Nanobody variants against an NlpC/P60 domain-containing protein

The target is an NlpC/P60 domain-containing protein from Chromobacteriaceae.

Target sequence: MHATSEQINHMLALADAAGLHEACGVVLDSGRVYPCRNRSLLPAEYFELDPVDYAAAEQLGRVAGIWHSHPHGSAEPSWVDRAMCERTRLPWHIVSPGGGDYRYLEPSGWQAPLLGRPYCYGVFDCWELVRDWYRQERGMVLSRPPAAGEAGWSERGCNVIHDAATAMGFARHDGEPQAGDLAVFQMQSAVPNHLAVWLGDGRILHHLRDRPSETHVYGGYWARCMTGFWRYQG

Starting nanobody, numbered sequentially along the chain like the target: EVQLVESGGGLVQPGRSLTLSCAASGFTISDRGMGWYRQAPGKQRELVAAISSGGTVYADSVKGRFTISRDNAKNSIYLQMNSLRPEDTALYYCARRGLSSRLWKFVWGQGTQVTVSS

Modelled complex:
């Protein structure tokens, strides 16, 4: 349900008080705007609701929505905002100080296009791209692999790719690749650290850190980094 | 892998005390929000207590009787339950809550049963 003018003004006042950091919190079923401290290690770019503040809000009523601010620019939802609204299954309210800007999101079944995704570990990454390709192209909902723990797992030598592929239902395939197979790469790492969807026509679909999701023609560098193909087993 | 393992549950008489423990692995609890939850048969899971660097919070039904604490050296949290009542009977879960713009995930233990009965 859209916020009232009173609720929007309350969110904007909290956003102003947060300065260059994202303000955030919940909206209770009573309509109360409840602020939560932002515990993110990068609070200018992200929010993390303080778990004690969230728990305190739950004691006052049912959480009916999530709110946060965009300290710069407009309240226009990013693709990350849209994806996380879907994942929370709660309405989201976004405000931007300086202009009184407000946007409302509801979960709707939205999926970002496969190409042009901004990289965001845990939201838009190589794993989520594989899952979404299978949902779109095969009508299949793959298991979401367990979080790989903290980002930076490959620098720590953790072989997360093989575990995640297995968890999603794939197994090593030693024959000719086909559309839907995973291509697994090892890029300047002690362990495999990247995967792509084999498209069946000599191209891969993948999402590298710090780049938009994209296709590449397989060969050259990618062939030198290749460790194997994996096929969905069911 | 993030894991939470609860222990210390059991059958106790009303008015007695129990201490629940939750050992965490795969992350450091000093940087995280942690909580105890419980679920009685036929009821929804409810918060009992939560702790973070910003303080603690308790459900009204346990305030004054239960105390949450943490030991960073042992990477564990505890729930001291005093003056137990039959309505405290429930499966008690330890949880880590990810509530961020990039992660919406609760990690739960398997739970430990507390039964308060004469």
């Amino acid at each position: 349900m859209h916020a009232t003018s009173e609720q929007i003004n309350h969110m904007l006042a909290l956003a102003d008080a947060a300065g260059l950091h994202e303000a955030c919190g919940v909206v209770l079923d009573s309509g109360r705007v409840y602020p939560c401290r932002n515990r993110s290690l990068l609070p200018a770019e992200y929010f993390e609701l303080d778990p004690v503040d969230y728990a305190a809000a739950e004691q006052l009523g049912r959480v009916a929505g999530i709110w946060h601010s965009h300290p710069h620019g407009s309240a226009e939802p990013s693709w990350v905002d849209r994806a996380m609204c879907e994942r929370t299954r709660l309405p989201w309210h976004i405000v931007s100080p300086g202009g009184g800007d407000y946007r409302y999101l509801e979960p709707s079944g939205w999926q970002a296009p496969l190409l042009g995704r901004p990289y965001c570990y845990g939201v838009f990454d190589c794993w989520e791209l594989v899952r979404d390709w299978y949902r779109q192209e095969r009508g299949m909902v793959l298991s979401r692999p367990p979080a790989a723990g903290e980002a930076g797992w490959s620098e720590r030598g953790c072989n997360v790719i093989h575990d995640a592929a297995t968890a999603m239902g794939f197994a090593r395939h030693d024959g000719e690749p086909q559309a839907g197979d995973l291509a697994v790469f090892q890029m300047q790492s002690a362990v495999p650290n990247h995967l792509a969807v084999w498209l069946g026509d000599g191209r891969i679909l993948h999402h590298l850190r710090d780049r938009p999701s994209e296709t590449h023609v397989y060969g050259g560098y990618w062939a030198r980094c290749m460790t194997g193909f994996w096929r969905y087993q069911g | 892998e993030v894991q939470l393992v609860e222990s210390g549950g059991g059958l106790v008489q009303p008015g007695r005390s129990l201490t629940l423990s939750c050992a965490a692995s795969g992350f450091t609890i000093s940087d995280r929000g942690m909580g105890w939850y419980r679920q009685a048969p036929g009821k929804q899971r409810e918060l009992v207590a939560a702790i973070s660097s910003g303080g603690t919070v308790y459900a009204d039904s346990v305030k004054g009787r239960f105390t949450i604490s943490r030991d960073n050296a042992k990477n564990s949290i505890y729930l001291q339950m005093n003056s137990l009542r039959p309505e405290d009977t429930a499966l008690y879960y330890c949880a880590r809550r990810g509530l961020s713009s990039r992660l919406w995930k609760f990690v739960w233990g398997q739970g430990t049963q507390v039964t308060v009965s004469s």

All structures and binding effects here are model predictions, so experiments might show something different.

1. Problem: Do the binder changes G54S and G98K together sacrifice binding strength? Solution: No, predicted strength improves over the start. In CDR2, G54 only grazes target R37 and R39, whereas serine hydrogen-bonds to target R37 and D50. In CDR3, G98 has no steady partner, while lysine rests against target E48, whose negative charge should suit it. Either change or both could explain the gain, and both enter the current lead.

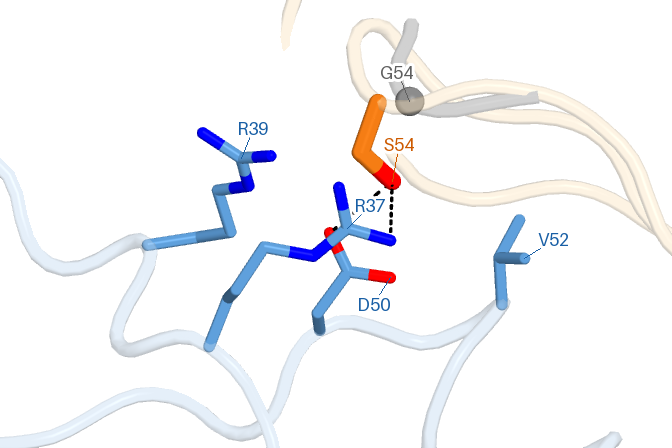
G54S beside target R37, R39, D50 and V52, with the old side chain in gray, the new one in orange and target residues in blue. Only one of the repeated predictions is pictured each time, with dashes for its possible hydrogen bonds; only those that persist from model to model count as bonds in the text.

2. Problem: Does S101V favour binding or disfavour it? Solution: It strongly disfavours predicted binding. S101 in CDR3 lies against target F47, pairs with it backbone to backbone, and makes a further hydrogen bond to its backbone. The valine design has no reliably modelled placement. Valine lacks the hydroxyl and adds a branch near the main chain, either of which could upset this close pairing.

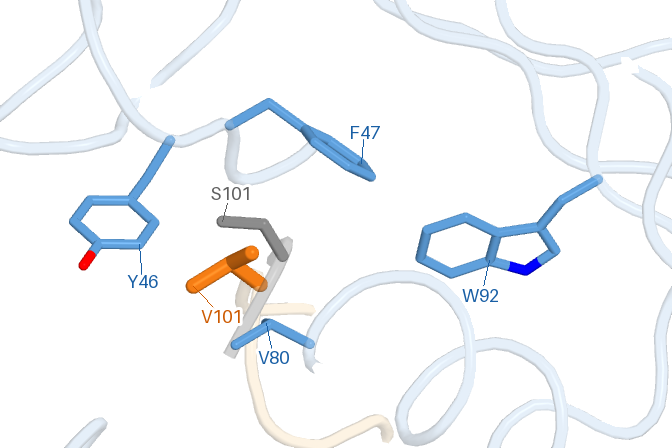
S101V with target Y46, F47, V80 and W92.

3. Problem: What happens to binding in the S100Y design? Solution: It is predicted to fall sharply. S100 in CDR3 sits against target E48, between two binder residues that pair with the target's backbone. With tyrosine, the model finds no convincing complex. An aromatic ring may be too bulky for this stretch, though there are no dependable new contacts to confirm that.

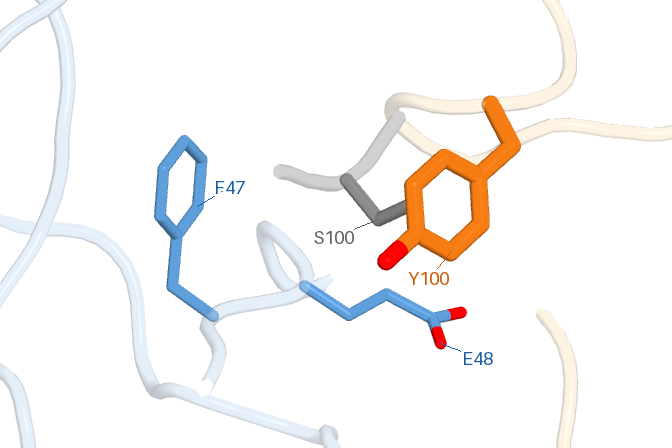
S100Y laid onto the earlier design's pose, beside target F47 and E48.

4. Problem: I need a binder at least as good as the current lead. Does the S52A design clear that bar? Solution: Yes, it is predicted to surpass it. S52 in CDR2 rests on target P51, while alanine only brushes target P51 and V52. Nearby, binder V57 gains contact with target A55, and binder S54 loses its hydrogen bond to target R37. A methyl group may suit the nonpolar proline and valine better than a hydroxyl does. S52A joins the current lead.

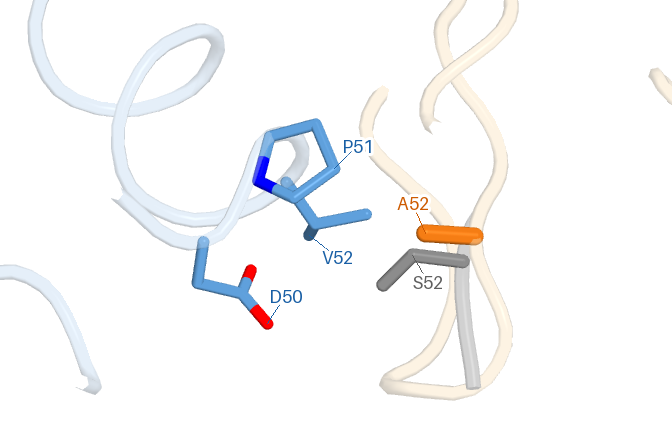
S52A with target D50, P51 and V52.

5. Problem: Should the design with S54E and S101A be considered a downgrade from the current lead? Solution: Yes, a large predicted downgrade. Glutamate at binder position 54 trades the hydrogen bond to target D50 for salt bridges with target R37 and R39. Alanine at 101 keeps the packing and backbone pairing with target F47 but loses serine's additional hydrogen bond. Either loss may matter, as may placing an acid near target D50, so neither change can be blamed alone.

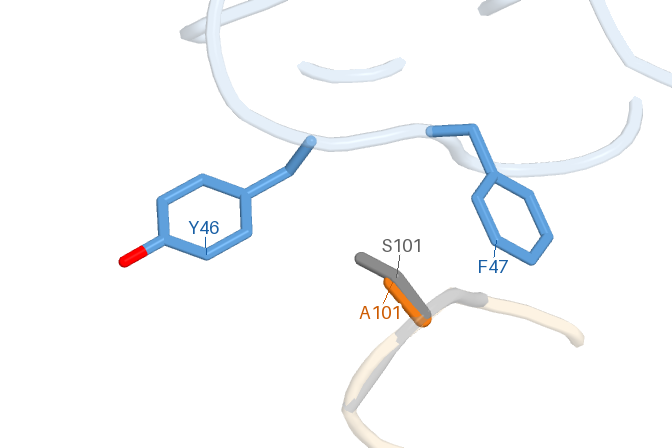
S101A with target Y46 and F47.

6. Problem: Is the S54A design predicted to be a better binder than the current lead? Solution: No, it is predicted to be worse. The serine's hydrogen bond to target D50 disappears, leaving alanine in faint contact with target R37 and D50. Since this change removes only the hydroxyl, it suggests that the bond is useful.

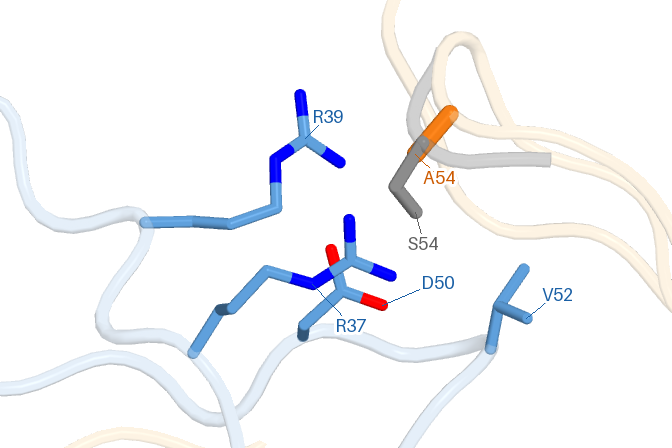
S54A with target R37, R39, D50 and V52.

7. Problem: Does V57L sacrifice binding strength? Solution: No, predicted strength is roughly preserved. V57 in CDR2 covers V52, A55 and A56 on a target helix, while leucine covers just the alanines. This nonpolar patch appears to accept either aliphatic side chain without rewarding the extra size. The current lead keeps valine.

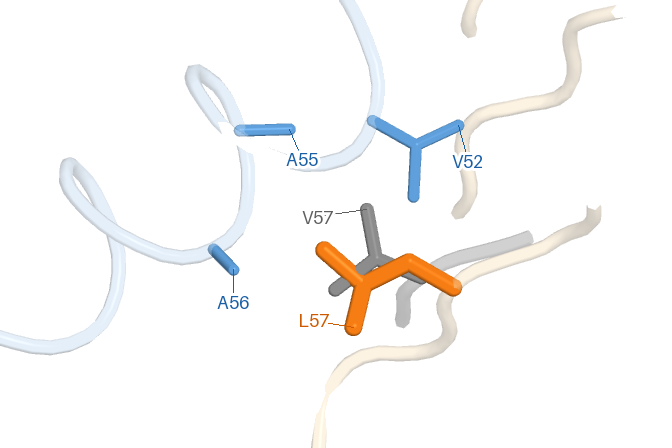
V57L with target V52, A55 and A56.

8. Problem: Does I51F favour binding or disfavour it? Solution: It heavily disfavours computed binding. I51 in CDR2 scarcely reaches target V52, yet the phenylalanine design cannot be placed with confidence. So light a contact does not explain the result. This position usually faces a nanobody's core, where a larger ring might distort the loop.

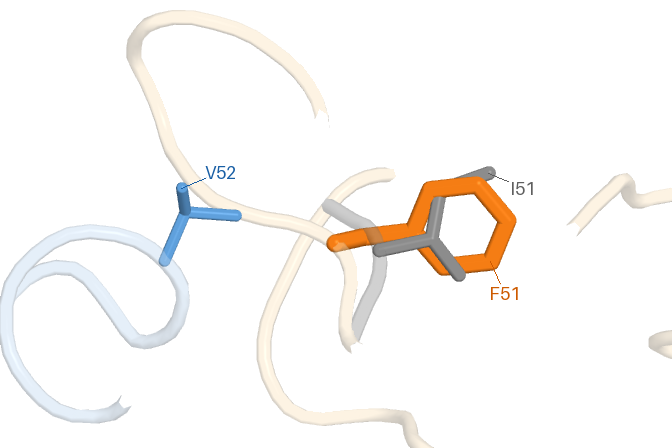
I51F laid onto the earlier design's pose, beside target V52.

9. Problem: What happens to binding in the design with A52L and L99Y? Solution: It is expected to drop steeply. In the current lead, binder A52 lightly touches target P51 and V52. L99 in CDR3 pairs its backbone with target L49 and nestles against target L49 and Y54. No trustworthy arrangement emerges after the changes. Both enlarge a side chain, so crowding at either site is plausible, but their effects cannot be separated.

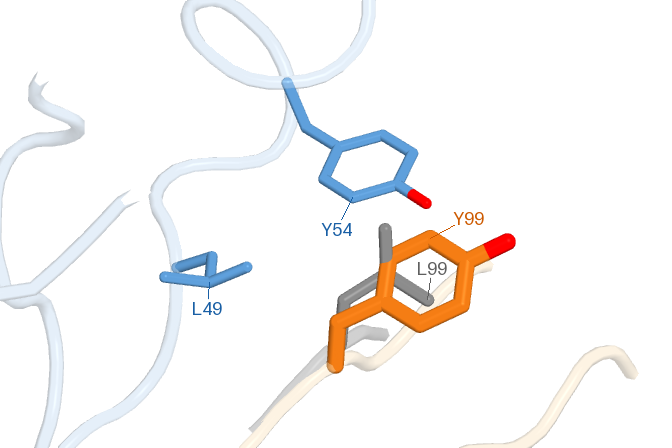
L99Y with target L49 and Y54.

10. Problem: I need a binder that at least matches the current lead. Does the S54P design qualify? Solution: No, it is predicted to fall short. Proline gives up the hydrogen bond to target D50 and merely skims target R39 and V52. Its ring also restricts the backbone, but the missing hydroxyl would account for both this result and that of S54A.

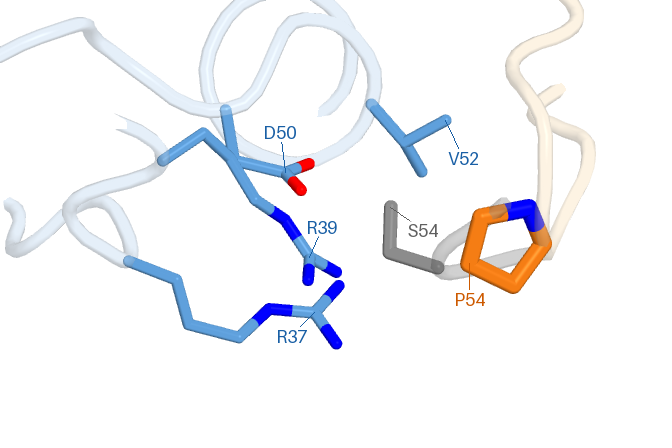
S54P with target R37, R39, D50 and V52.

11. Problem: We would like to know whether the S100T design is a downgrade from the current lead. Solution: No, it is modelled as essentially a lateral move. Threonine lies against target E48 just as serine does. Set beside the tyrosine result, this suggests room for an added methyl group but not a large ring. Serine stays in the current lead.

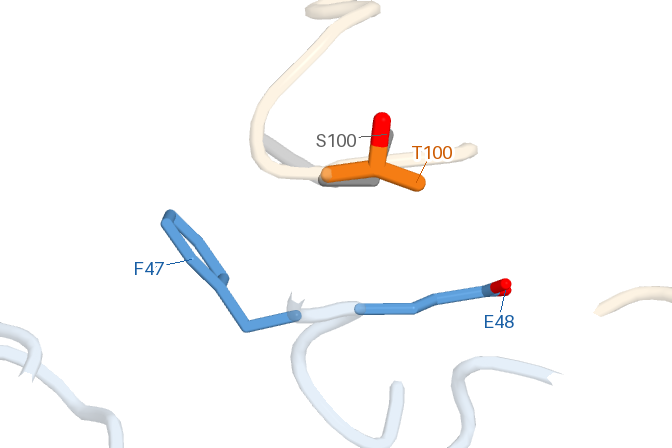
S100T with target F47 and E48.

12. Problem: Is the Y58F design predicted to be the better binder here? Solution: No, it is predicted to be comparable. With either ring, this CDR2 residue makes only glancing contact with target Q59, so the tyrosine hydroxyl seems to contribute little. The current lead retains tyrosine.

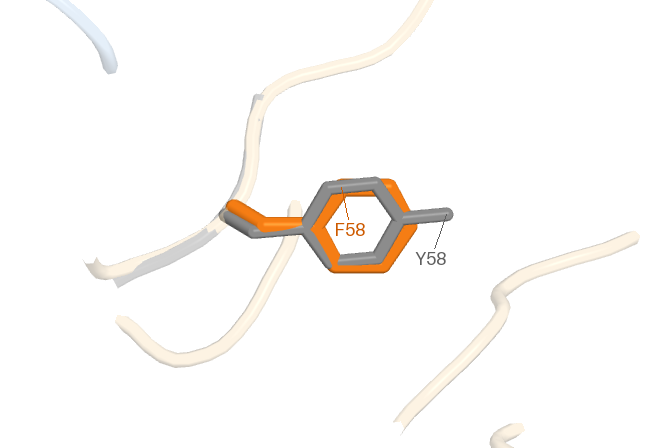
Y58F, with no target residue close enough to be drawn.

13. Problem: Do R97K and S101G together sacrifice binding strength? Solution: Yes, a great deal of predicted strength is lost. R97 in CDR3 forms a salt bridge with target E58 and a hydrogen bond to the backbone of target P51, while binder S101 holds target F47. The changed design has no dependable binding geometry. Lysine keeps the charge with less reach, and glycine removes the hydroxyl and adds flexibility. The loss fits the other designs lacking S101, but lysine may share the responsibility.

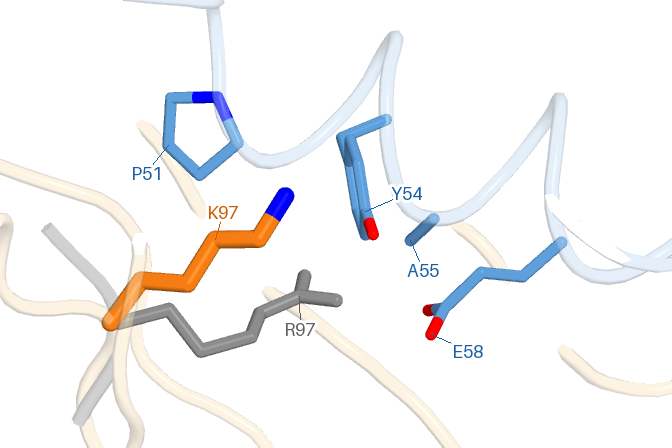
R97K laid onto the earlier design's pose, beside target P51, Y54, A55 and E58.

14. Problem: Does R97F favour binding or disfavour it? Solution: It favours predicted binding. Phenylalanine surrenders arginine's salt bridge to target E58 and its hydrogen bond to the backbone of target P51, and instead settles against that proline. An aromatic ring may suit this nonpolar surface better than a charged group that is costly to remove from water. R97F enters the current lead.

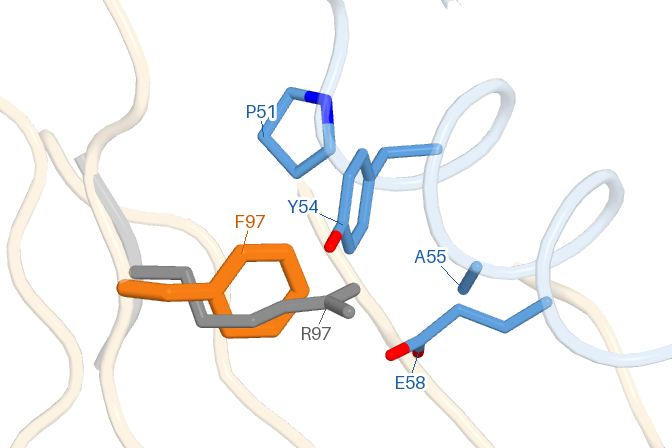
R97F with target P51, Y54, A55 and E58.

The best design overall carries S52A, G54S, R97F and G98K. It is predicted to bind far better than the start, with a confidently modelled interface.

Final sequence: EVQLVESGGGLVQPGRSLTLSCAASGFTISDRGMGWYRQAPGKQRELVAAIASSGTVYADSVKGRFTISRDNAKNSIYLQMNSLRPEDTALYYCARFKLSSRLWKFVWGQGTQVTVSS

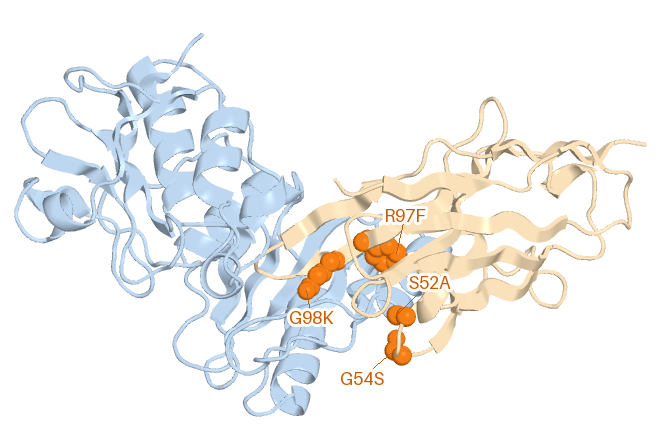
The whole final complex, with the target in pale blue, the binder in pale orange and side chains that differ from the start as orange spheres.

The predictions favour a binder whose CDR3 runs along the target loop from Y46 to L49, with binder L99 and S101 pairing with its backbone. They favour serine at 101, serine or threonine at 100, and phenylalanine at 97 against target P51. Binder K98 meets target E48, although its benefit is never isolated. Among the unvaried binder residues, W104 covers target L49, Y54, I66 and T88, F106 meets target Y54, and R102 lies against target Y46 and C120. Binder R32 forms a salt bridge with target E150, and framework Y37 hydrogen-bonds to target E58.

In CDR2, the predictions favour alanine at 52 against target P51, a serine hydroxyl at 54 for target D50, and valine or leucine at 57 on the target helix. They argue against aromatic bulk at binder positions 51 and 100, enlarging 52 and 99 together, and giving up the serine at 54 or 101.